The target is a glyoxalase/fosfomycin resistance/dioxygenase domain-containing protein from Staphylococcaceae. Its site combines a face of beta strands with loops rich in methionine, aromatic and acidic residues.

Target sequence: MKAVQYFNFQNSLAALNFYEKHLGATNIQRVSGDNEMFNDMPEEFQVPPDFTMNASFEILGERFYCSDTWKNKKIDNSGAIVTFTFDHSNEADKAAAQAFFDKAVEAGCEVTMPLGATEWSEFYGMFNDPFGITWMINAE

Starting binder, a 75-residue minibinder: SEELRRRLRDLMREAGMPEEEREPYLERLLRVIRRNPALPAVAEAELERVKGQDPFDGLAEVVLAVMGADFFLSQ

Co-folded model of the target and the binder:
Amino acid sequence: MKAVQYFNFQNSLAALNFYEKHLGATNIQRVSGDNEMFNDMPEEFQVPPDFTMNASFEILGERFYCSDTWKNKKIDNSGAIVTFTFDHSNEADKAAAQAFFDKAVEAGCEVTMPLGATEWSEFYGMFNDPFGITWMINAE
Amino acid sequence: SEELRRRLRDLMREAGMPEEEREPYLERLLRVIRRNPALPAVAEAELERVKGQDPFDGLAEVVLAVMGADFFLSQ
């Protein structure tokens, strides 16, 4: 059994474009609202063509999933945190985590804890992205 | 199953789908459901979950659940 991260967004396409352009997202697969289950239906049953039914993507080698909220319902993702953990002695992982965090800063993400040593971790940092996801780096 | 087909058809009617569009849409959805033996159970579970809700929203949620499970299984 394996746990995976599944996000709901009001606009997954915008989030995916941001992740691809700025946060190193790769292997993006998406099923849009432009599909046969909706296109041939009366207008009241259709979703916008930019609607995301389902998508997957990878960041730092980990797979994530997302979809749009039905009827563009407002959502609050602030209570859950995505944490990348690694052994503090793993220099390759440390370098990858540093590069990821730097990309977030350059992209204008809100840094809530600067990446660096703390009293509890040799390599720790947190930021919020523009789509309401909180990201954490924590070397163990 | 024939019971799953009947329940989906009934939900399409309750959601206000025009009569002439129901069977073509049903067959399209069943084609997706037949892609994997796990998908009938997903459709049945979602049909139970949406009982008592607005039939239009319920139909959309059933379709999204089936399409989402199919997407996930293809990964």

The binder's helix 2 lies along the target loop running from Asn35 to Val47, while helix 4 reaches across to the target's strands and Trp70. All structures and outcomes here are computed, with nothing measured. Each step changes the running best binder and is compared with it, and changes carry forward only where stated.

## Step 1: Met67 and Phe72

In helix 4, Met67 touches target Met37 and Met53, and Phe72 touches target Tyr65. True or false: changing methionine 67 to leucine and phenylalanine 72 to isoleucine strengthens predicted binding?

Prediction: False; binding is essentially unchanged. Both keep their partners, and Ile72 adds target Tyr6. Other hydrophobic shapes apparently serve equally well.

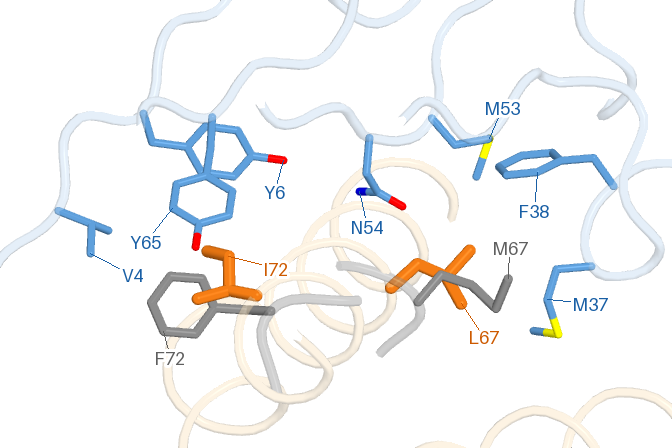
Methionine 67 to leucine and phenylalanine 72 to isoleucine near target Met37, Met53 and Tyr65, with old side chains gray, new ones orange and target residues blue. Each close-up shows one of several predicted models, with close polar atoms joined by dashes; a bond that most other predictions lack is treated as absent in the text.

## Step 2: Phe72

What's the likely effect of changing phenylalanine 72 to glutamate, against target Tyr65?

Prediction: Likely no real change. Glu72 meets target Tyr6 and Tyr65, suggesting this spot is exposed enough to tolerate a charge.

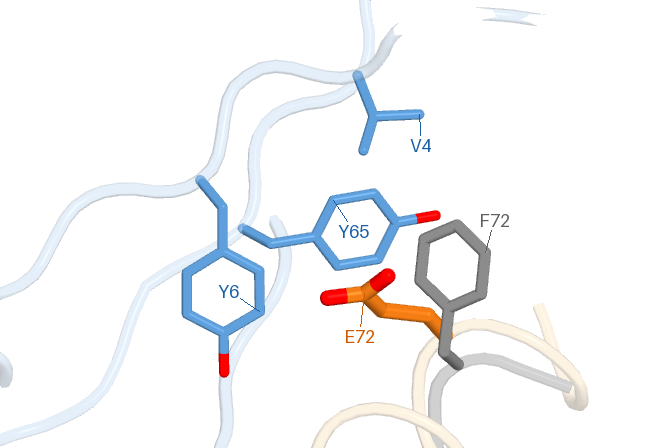
Phenylalanine 72 to glutamate, beside target Tyr6 and Tyr65.

## Step 3: Glu21 and Leu29

In helix 2, Glu21 rests on target Pro42 and Leu29 on target Met37. If we change glutamate 21 to asparagine and leucine 29 to glutamine, do we lose predicted affinity?

Prediction: Yes, affinity falls. The variant cannot be placed reliably on the target. Losing a hydrophobic partner for Met37 may hurt, but neither change is tested alone.

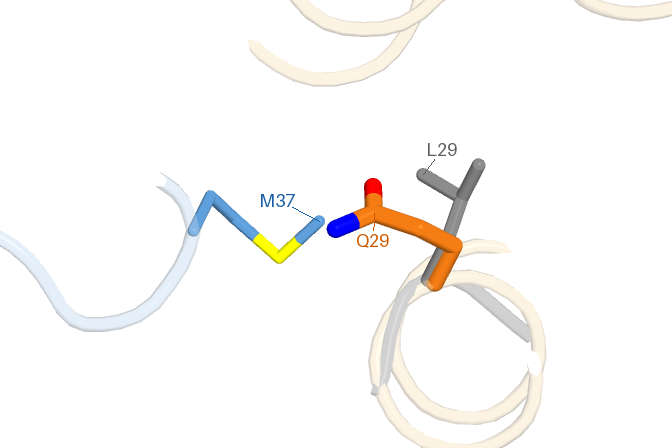
Leucine 29 to glutamine near target Met37, with the variant overlaid on the earlier design's pose.

## Step 4: Arg28 and Met67

Arg28, in helix 2, hydrogen-bonds to the target's Glu36 backbone and pairs with its Asp40; Met67 touches target Met37 and Met53. True or false: changing arginine 28 to lysine and methionine 67 to glutamine strengthens modelled binding?

Prediction: False; binding stays about level. Lys28 loses the hydrogen bond but keeps the salt bridge, and Gln67 reaches both methionines, which may be enough.

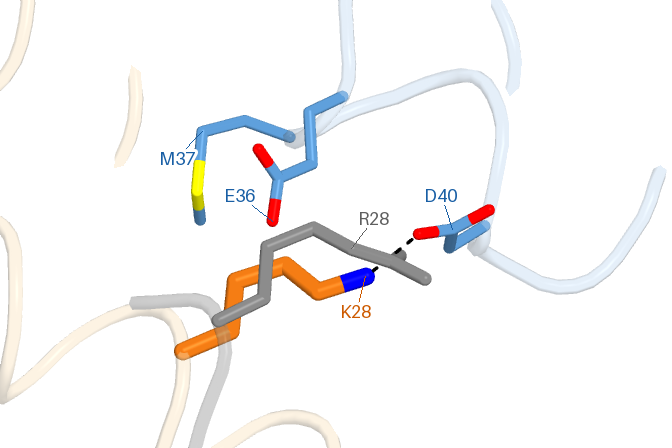
Arginine 28 to lysine, beside target Glu36, Met37 and Asp40.

## Step 5: Phe71 and Phe72

Phe71, in helix 4, nestles among target strand residues Gln29, Val31, Asn54, Ala55, Ser56 and Tyr65, sharing the last with binder Phe72. What's the likely effect of changing phenylalanine 71 to arginine and phenylalanine 72 to tryptophan?

Prediction: Likely a loss in binding. No trustworthy bound arrangement emerges. Burying a charge where the Phe71 ring sits could be costly.

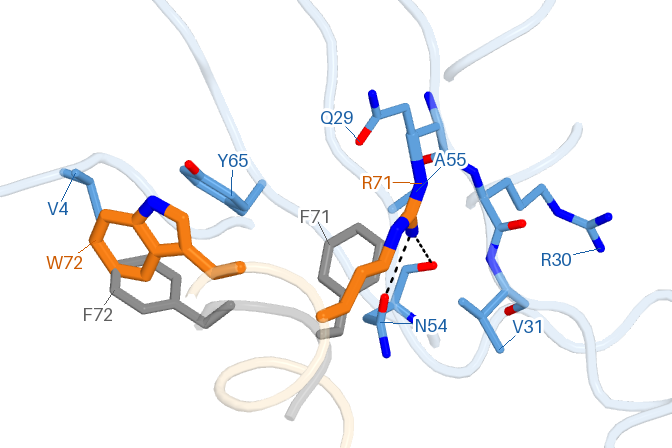
Phenylalanine 71 to arginine and phenylalanine 72 to tryptophan, near target Gln29, Val31 and Tyr65.

## Step 6: Phe72

If we change only phenylalanine 72 to tryptophan, against target Tyr65, do we lose predicted affinity?

Prediction: No, affinity is kept. Trp72 touches target Tyr6 and Tyr65. This tolerance points to Arg71 as the likely problem in step 5.

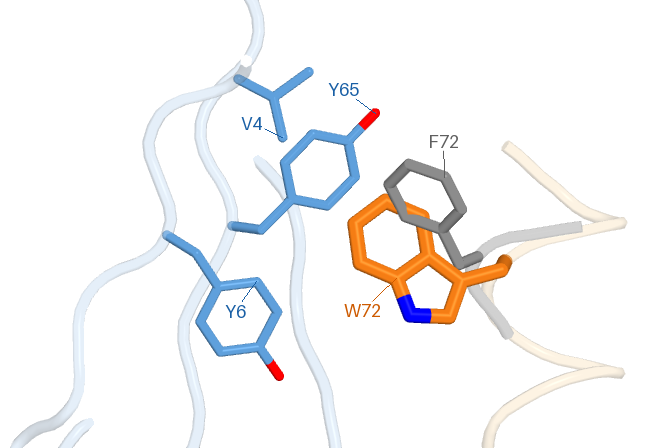
Phenylalanine 72 to tryptophan, beside target Tyr6 and Tyr65.

## Step 7: Phe56

Phe56, in helix 4, contacts target Glu44, Phe45 and Trp70. True or false: changing phenylalanine 56 to isoleucine strengthens computed binding?

Prediction: False; binding is much the same. Ile56 keeps Glu44 and Phe45, so the reach to Trp70 seems dispensable.

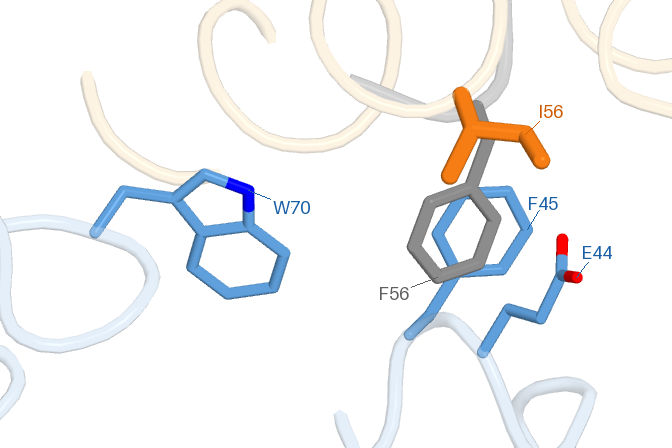
Phenylalanine 56 to isoleucine, near target Glu44, Phe45 and Trp70.

## Step 8: Gly16

Gly16, in a binder loop, only grazes target Phe45. What's the likely effect of changing glycine 16 to tryptophan?

Prediction: Likely no real change. Trp16 finds no lasting partner on the target, so its bulk probably goes unused.

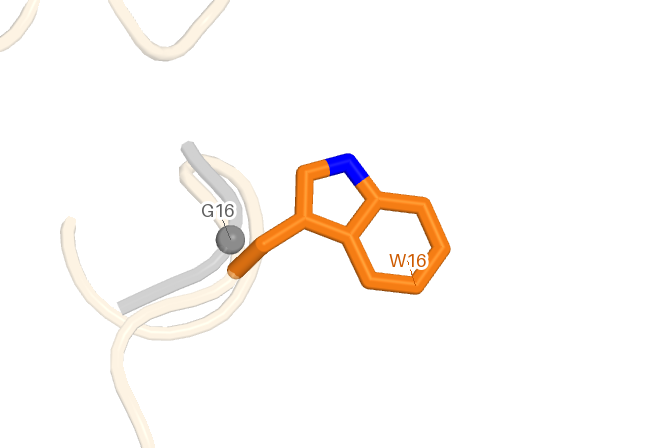
Glycine 16 to tryptophan, with no target residue close enough to draw.

## Step 9: Ala60

Ala60, in helix 4, touches target Trp70. If we change alanine 60 to phenylalanine, do we lose predicted affinity?

Prediction: No, we gain it. Phe60 reaches target Phe38 and Phe45 as well as Trp70, probably filling space among aromatic rings that a methyl group leaves empty. The change carries forward.

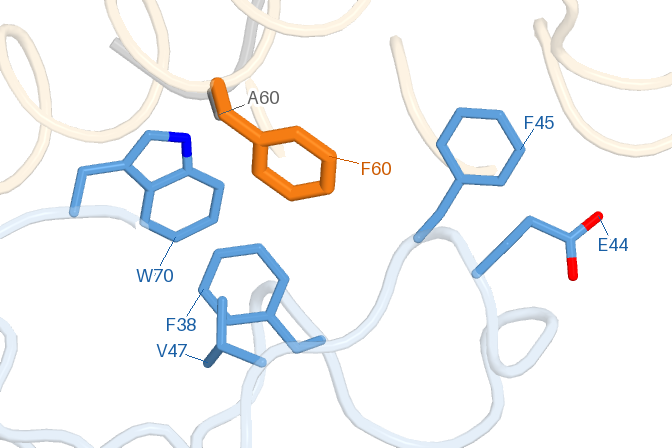
Alanine 60 to phenylalanine, among target Phe38, Phe45 and Trp70.

## Step 10: Glu21

Glu21 leans on target Pro42. What's the likely effect of changing glutamate 21 to tyrosine?

Prediction: Likely a large gain in binding. Tyr21 covers target Met41 and Pro42, though binder Phe60 and Met67 lose touch with target Phe38. A ring plausibly suits this nonpolar patch, and removing a negative charge near target Asp40 may help too. Tyr21 joins the running best.

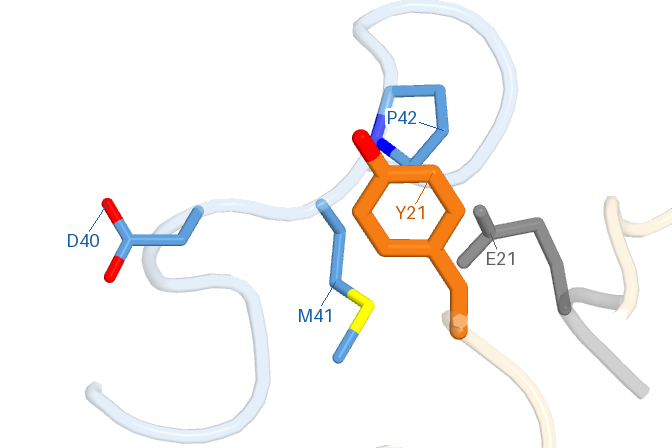
Glutamate 21 to tyrosine, beside target Asp40, Met41 and Pro42.

## Step 11: Phe72

Phe72 now touches target Tyr6 and Tyr65. True or false: changing phenylalanine 72 to isoleucine strengthens predicted binding?

Prediction: False; binding is essentially unchanged. Ile72 keeps only Tyr6, again suggesting an undemanding position.

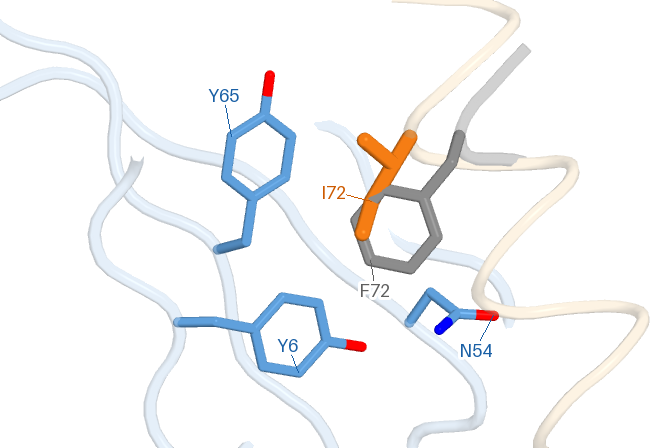
Phenylalanine 72 to isoleucine, near target Tyr6, Asn54 and Tyr65.

## Step 12: Arg28

Arg28 now hydrogen-bonds to the target backbone at Glu36, Met37 and Asn39. If we change arginine 28 to valine, do we lose modelled affinity?

Prediction: Yes, affinity falls. Val28 touches Glu36 and Met37, but its side chain cannot donate hydrogen bonds, a likely reason for the loss.

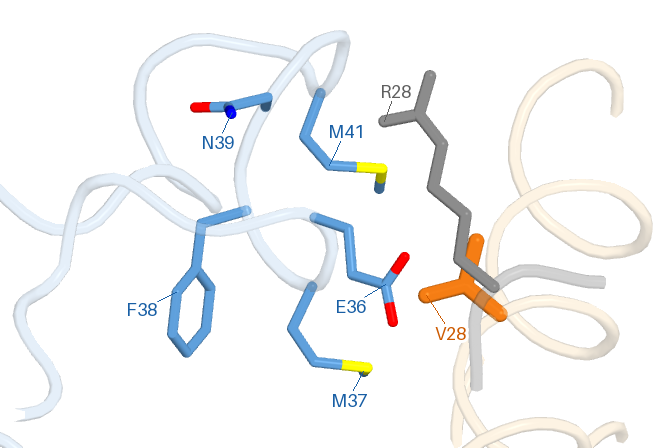
Arginine 28 to valine, beside target Glu36, Met37 and Asn39.

## Step 13: Gly16 and Leu64

Gly16 brushes target Phe45, and Leu64, in helix 4, sits against target Met53. True or false: changing glycine 16 to isoleucine and leucine 64 to methionine strengthens predicted binding?

Prediction: True, binding improves. Ile16 still only brushes Phe45, while Met64 spans target Met53 and Trp70. Binder Tyr25 also gains packing and a backbone hydrogen bond with target Phe45. Methionine's flexible reach may help, but the credit cannot be divided. Both changes carry forward.

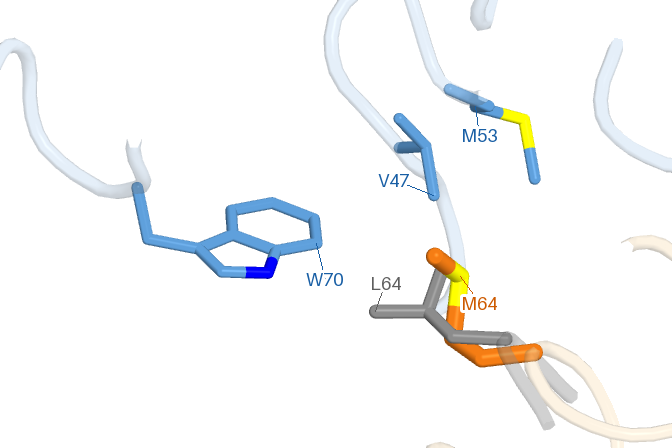
Leucine 64 to methionine, near target Val47, Met53 and Trp70.

## Step 14: Arg22 and Asn36

Neither Arg22, in helix 2, nor Asn36, in a binder loop, consistently touches the target. What's the likely effect of changing arginine 22 to valine and asparagine 36 to methionine?

Prediction: Likely a loss in binding. Neither new residue engages the target, so their contacts offer no explanation. Binder Tyr25 lets go of target Phe45, hinting at an indirect effect.

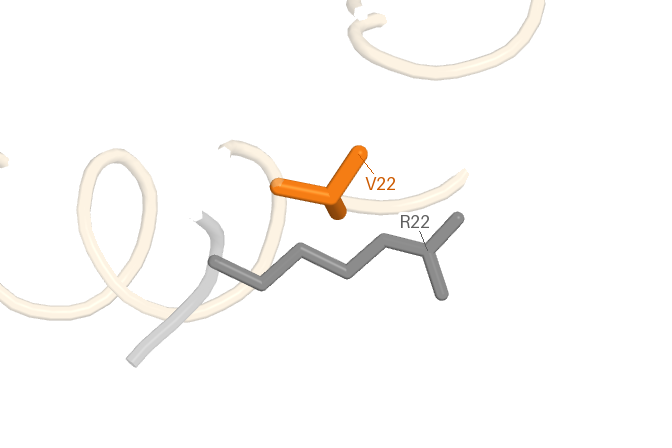
Arginine 22 to valine, with no target residue close enough to draw.

## Step 15: Arg28

Arg28 bonds to the target backbone at Glu36, Met37 and Asn39, and lies against target Met41. If we change arginine 28 to lysine, do we lose predicted affinity?

Prediction: Yes, affinity falls sharply. Lys28 pairs with target Asp40 but keeps only the Glu36 hydrogen bond, and binder Tyr25 loses target Phe45. Arginine's branched tip engages more backbone now than in step 4, which may be why lysine no longer substitutes. The contacts don't clearly explain why the drop exceeds valine's.

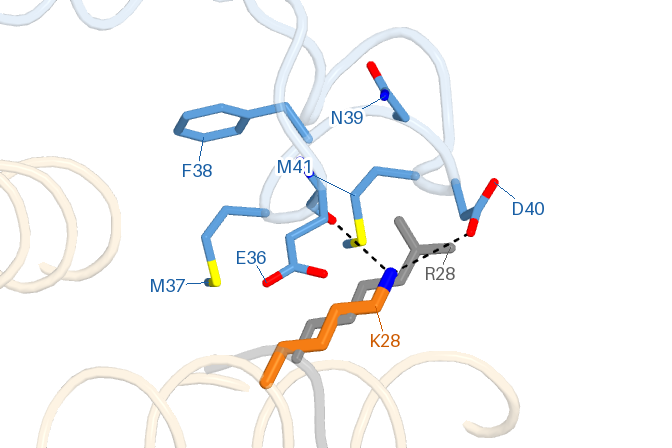
Arginine 28 to lysine, beside target Glu36, Met37, Asn39 and Asp40.

## Step 16: Ile16

Ile16 makes only glancing contact with target Phe45. True or false: changing isoleucine 16 to lysine strengthens computed binding?

Prediction: False; binding holds about steady. Lys16 is just as peripheral, so isoleucine itself seems unnecessary here.

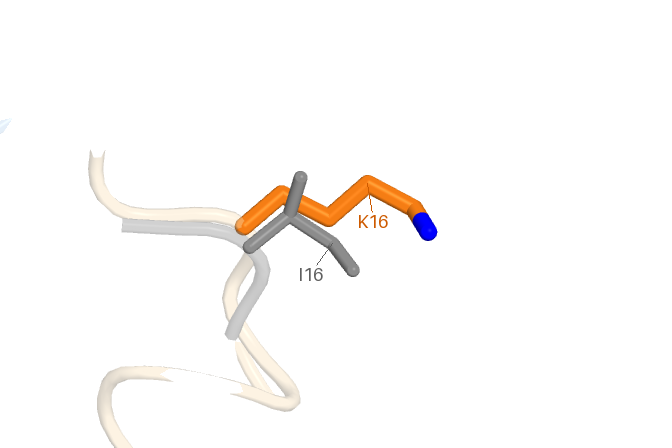
Isoleucine 16 to lysine, with no target residue close enough to draw.

## Step 17: Met17

Met17, in a binder loop, presses against target Phe45. What's the likely effect of changing methionine 17 to tyrosine?

Prediction: Likely a large loss in binding. Tyr17 has no stable target contact, and hydrogen bonds vanish from binder Tyr25 to target Phe45 and from binder Arg28 to target Met37. The rigid ring probably fails to fit where methionine bends, unsettling its neighbours.

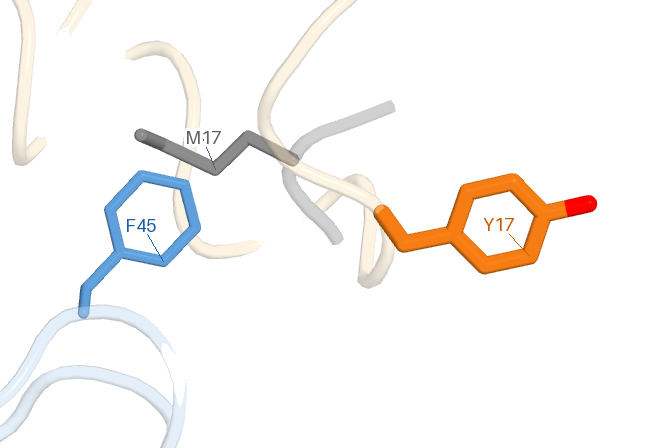
Methionine 17 to tyrosine, near target Phe45.

## Step 18: Tyr25

Tyr25, in helix 2, contacts target Met37, Met41 and Phe45, and hydrogen-bonds to the Phe45 backbone. If we change tyrosine 25 to phenylalanine, do we lose predicted affinity?

Prediction: Yes, affinity falls. Phe25 keeps both methionines and adds target Phe38, but loses Phe45 entirely. The hydroxyl probably anchors the ring to that part of the loop.

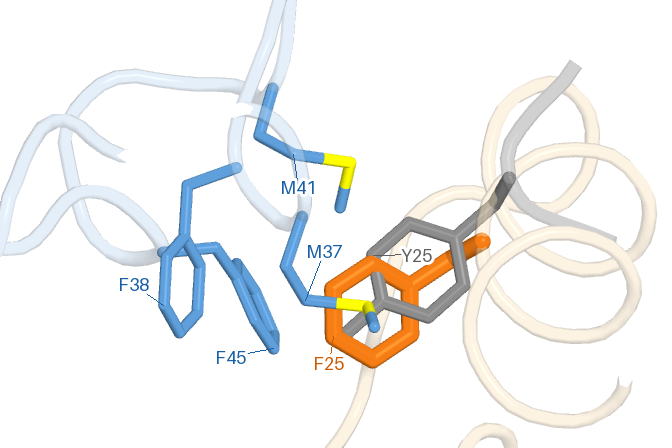
Tyrosine 25 to phenylalanine, among target Met37, Phe38, Met41 and Phe45.

## Which design comes out best?

The design from step 13 is predicted to bind far better than the start, with a confidently modelled interface. It carries glycine 16 to isoleucine, glutamate 21 to tyrosine, alanine 60 to phenylalanine and leucine 64 to methionine.

Final sequence: SEELRRRLRDLMREAIMPEEYREPYLERLLRVIRRNPALPAVAEAELERVKGQDPFDGLFEVVMAVMGADFFLSQ

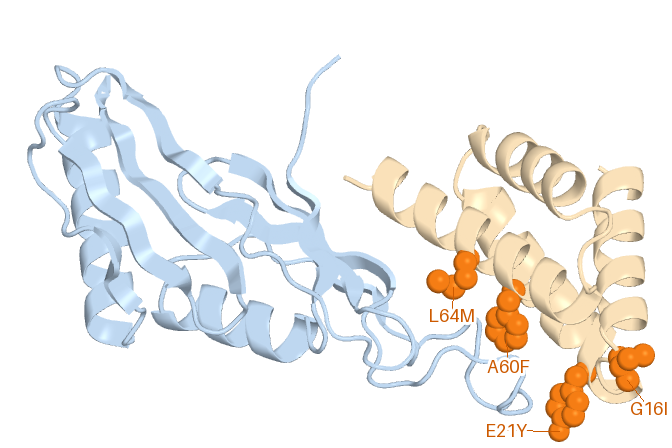
The final complex, with the target pale blue, the binder pale orange and side chains that differ from the start as orange spheres.

## What does this target want from a binder?

Along the target's Asn35 to Val47 loop, the predictions favor nonpolar packing combined with hydrogen bonds to the backbone. In the binder, that means aromatic rings at 21 and 60, a flexible methionine at 17, and tyrosine at 25 and arginine at 28 as donors. Toward the strands, they favor keeping phenylalanine at 71, and possibly methionine at 64, though both readings rest on paired changes. Binder positions 16, 56, 67 and 72 appear more forgiving.

The predictions argue against tyrosine at 17, removing the hydroxyl at 25, and replacing Arg28 once it grips the loop backbone. Less certainly, they disfavor a charge at 71, making position 29 polar while shortening 21, and treating off-interface positions such as 22 and 36 as free to change.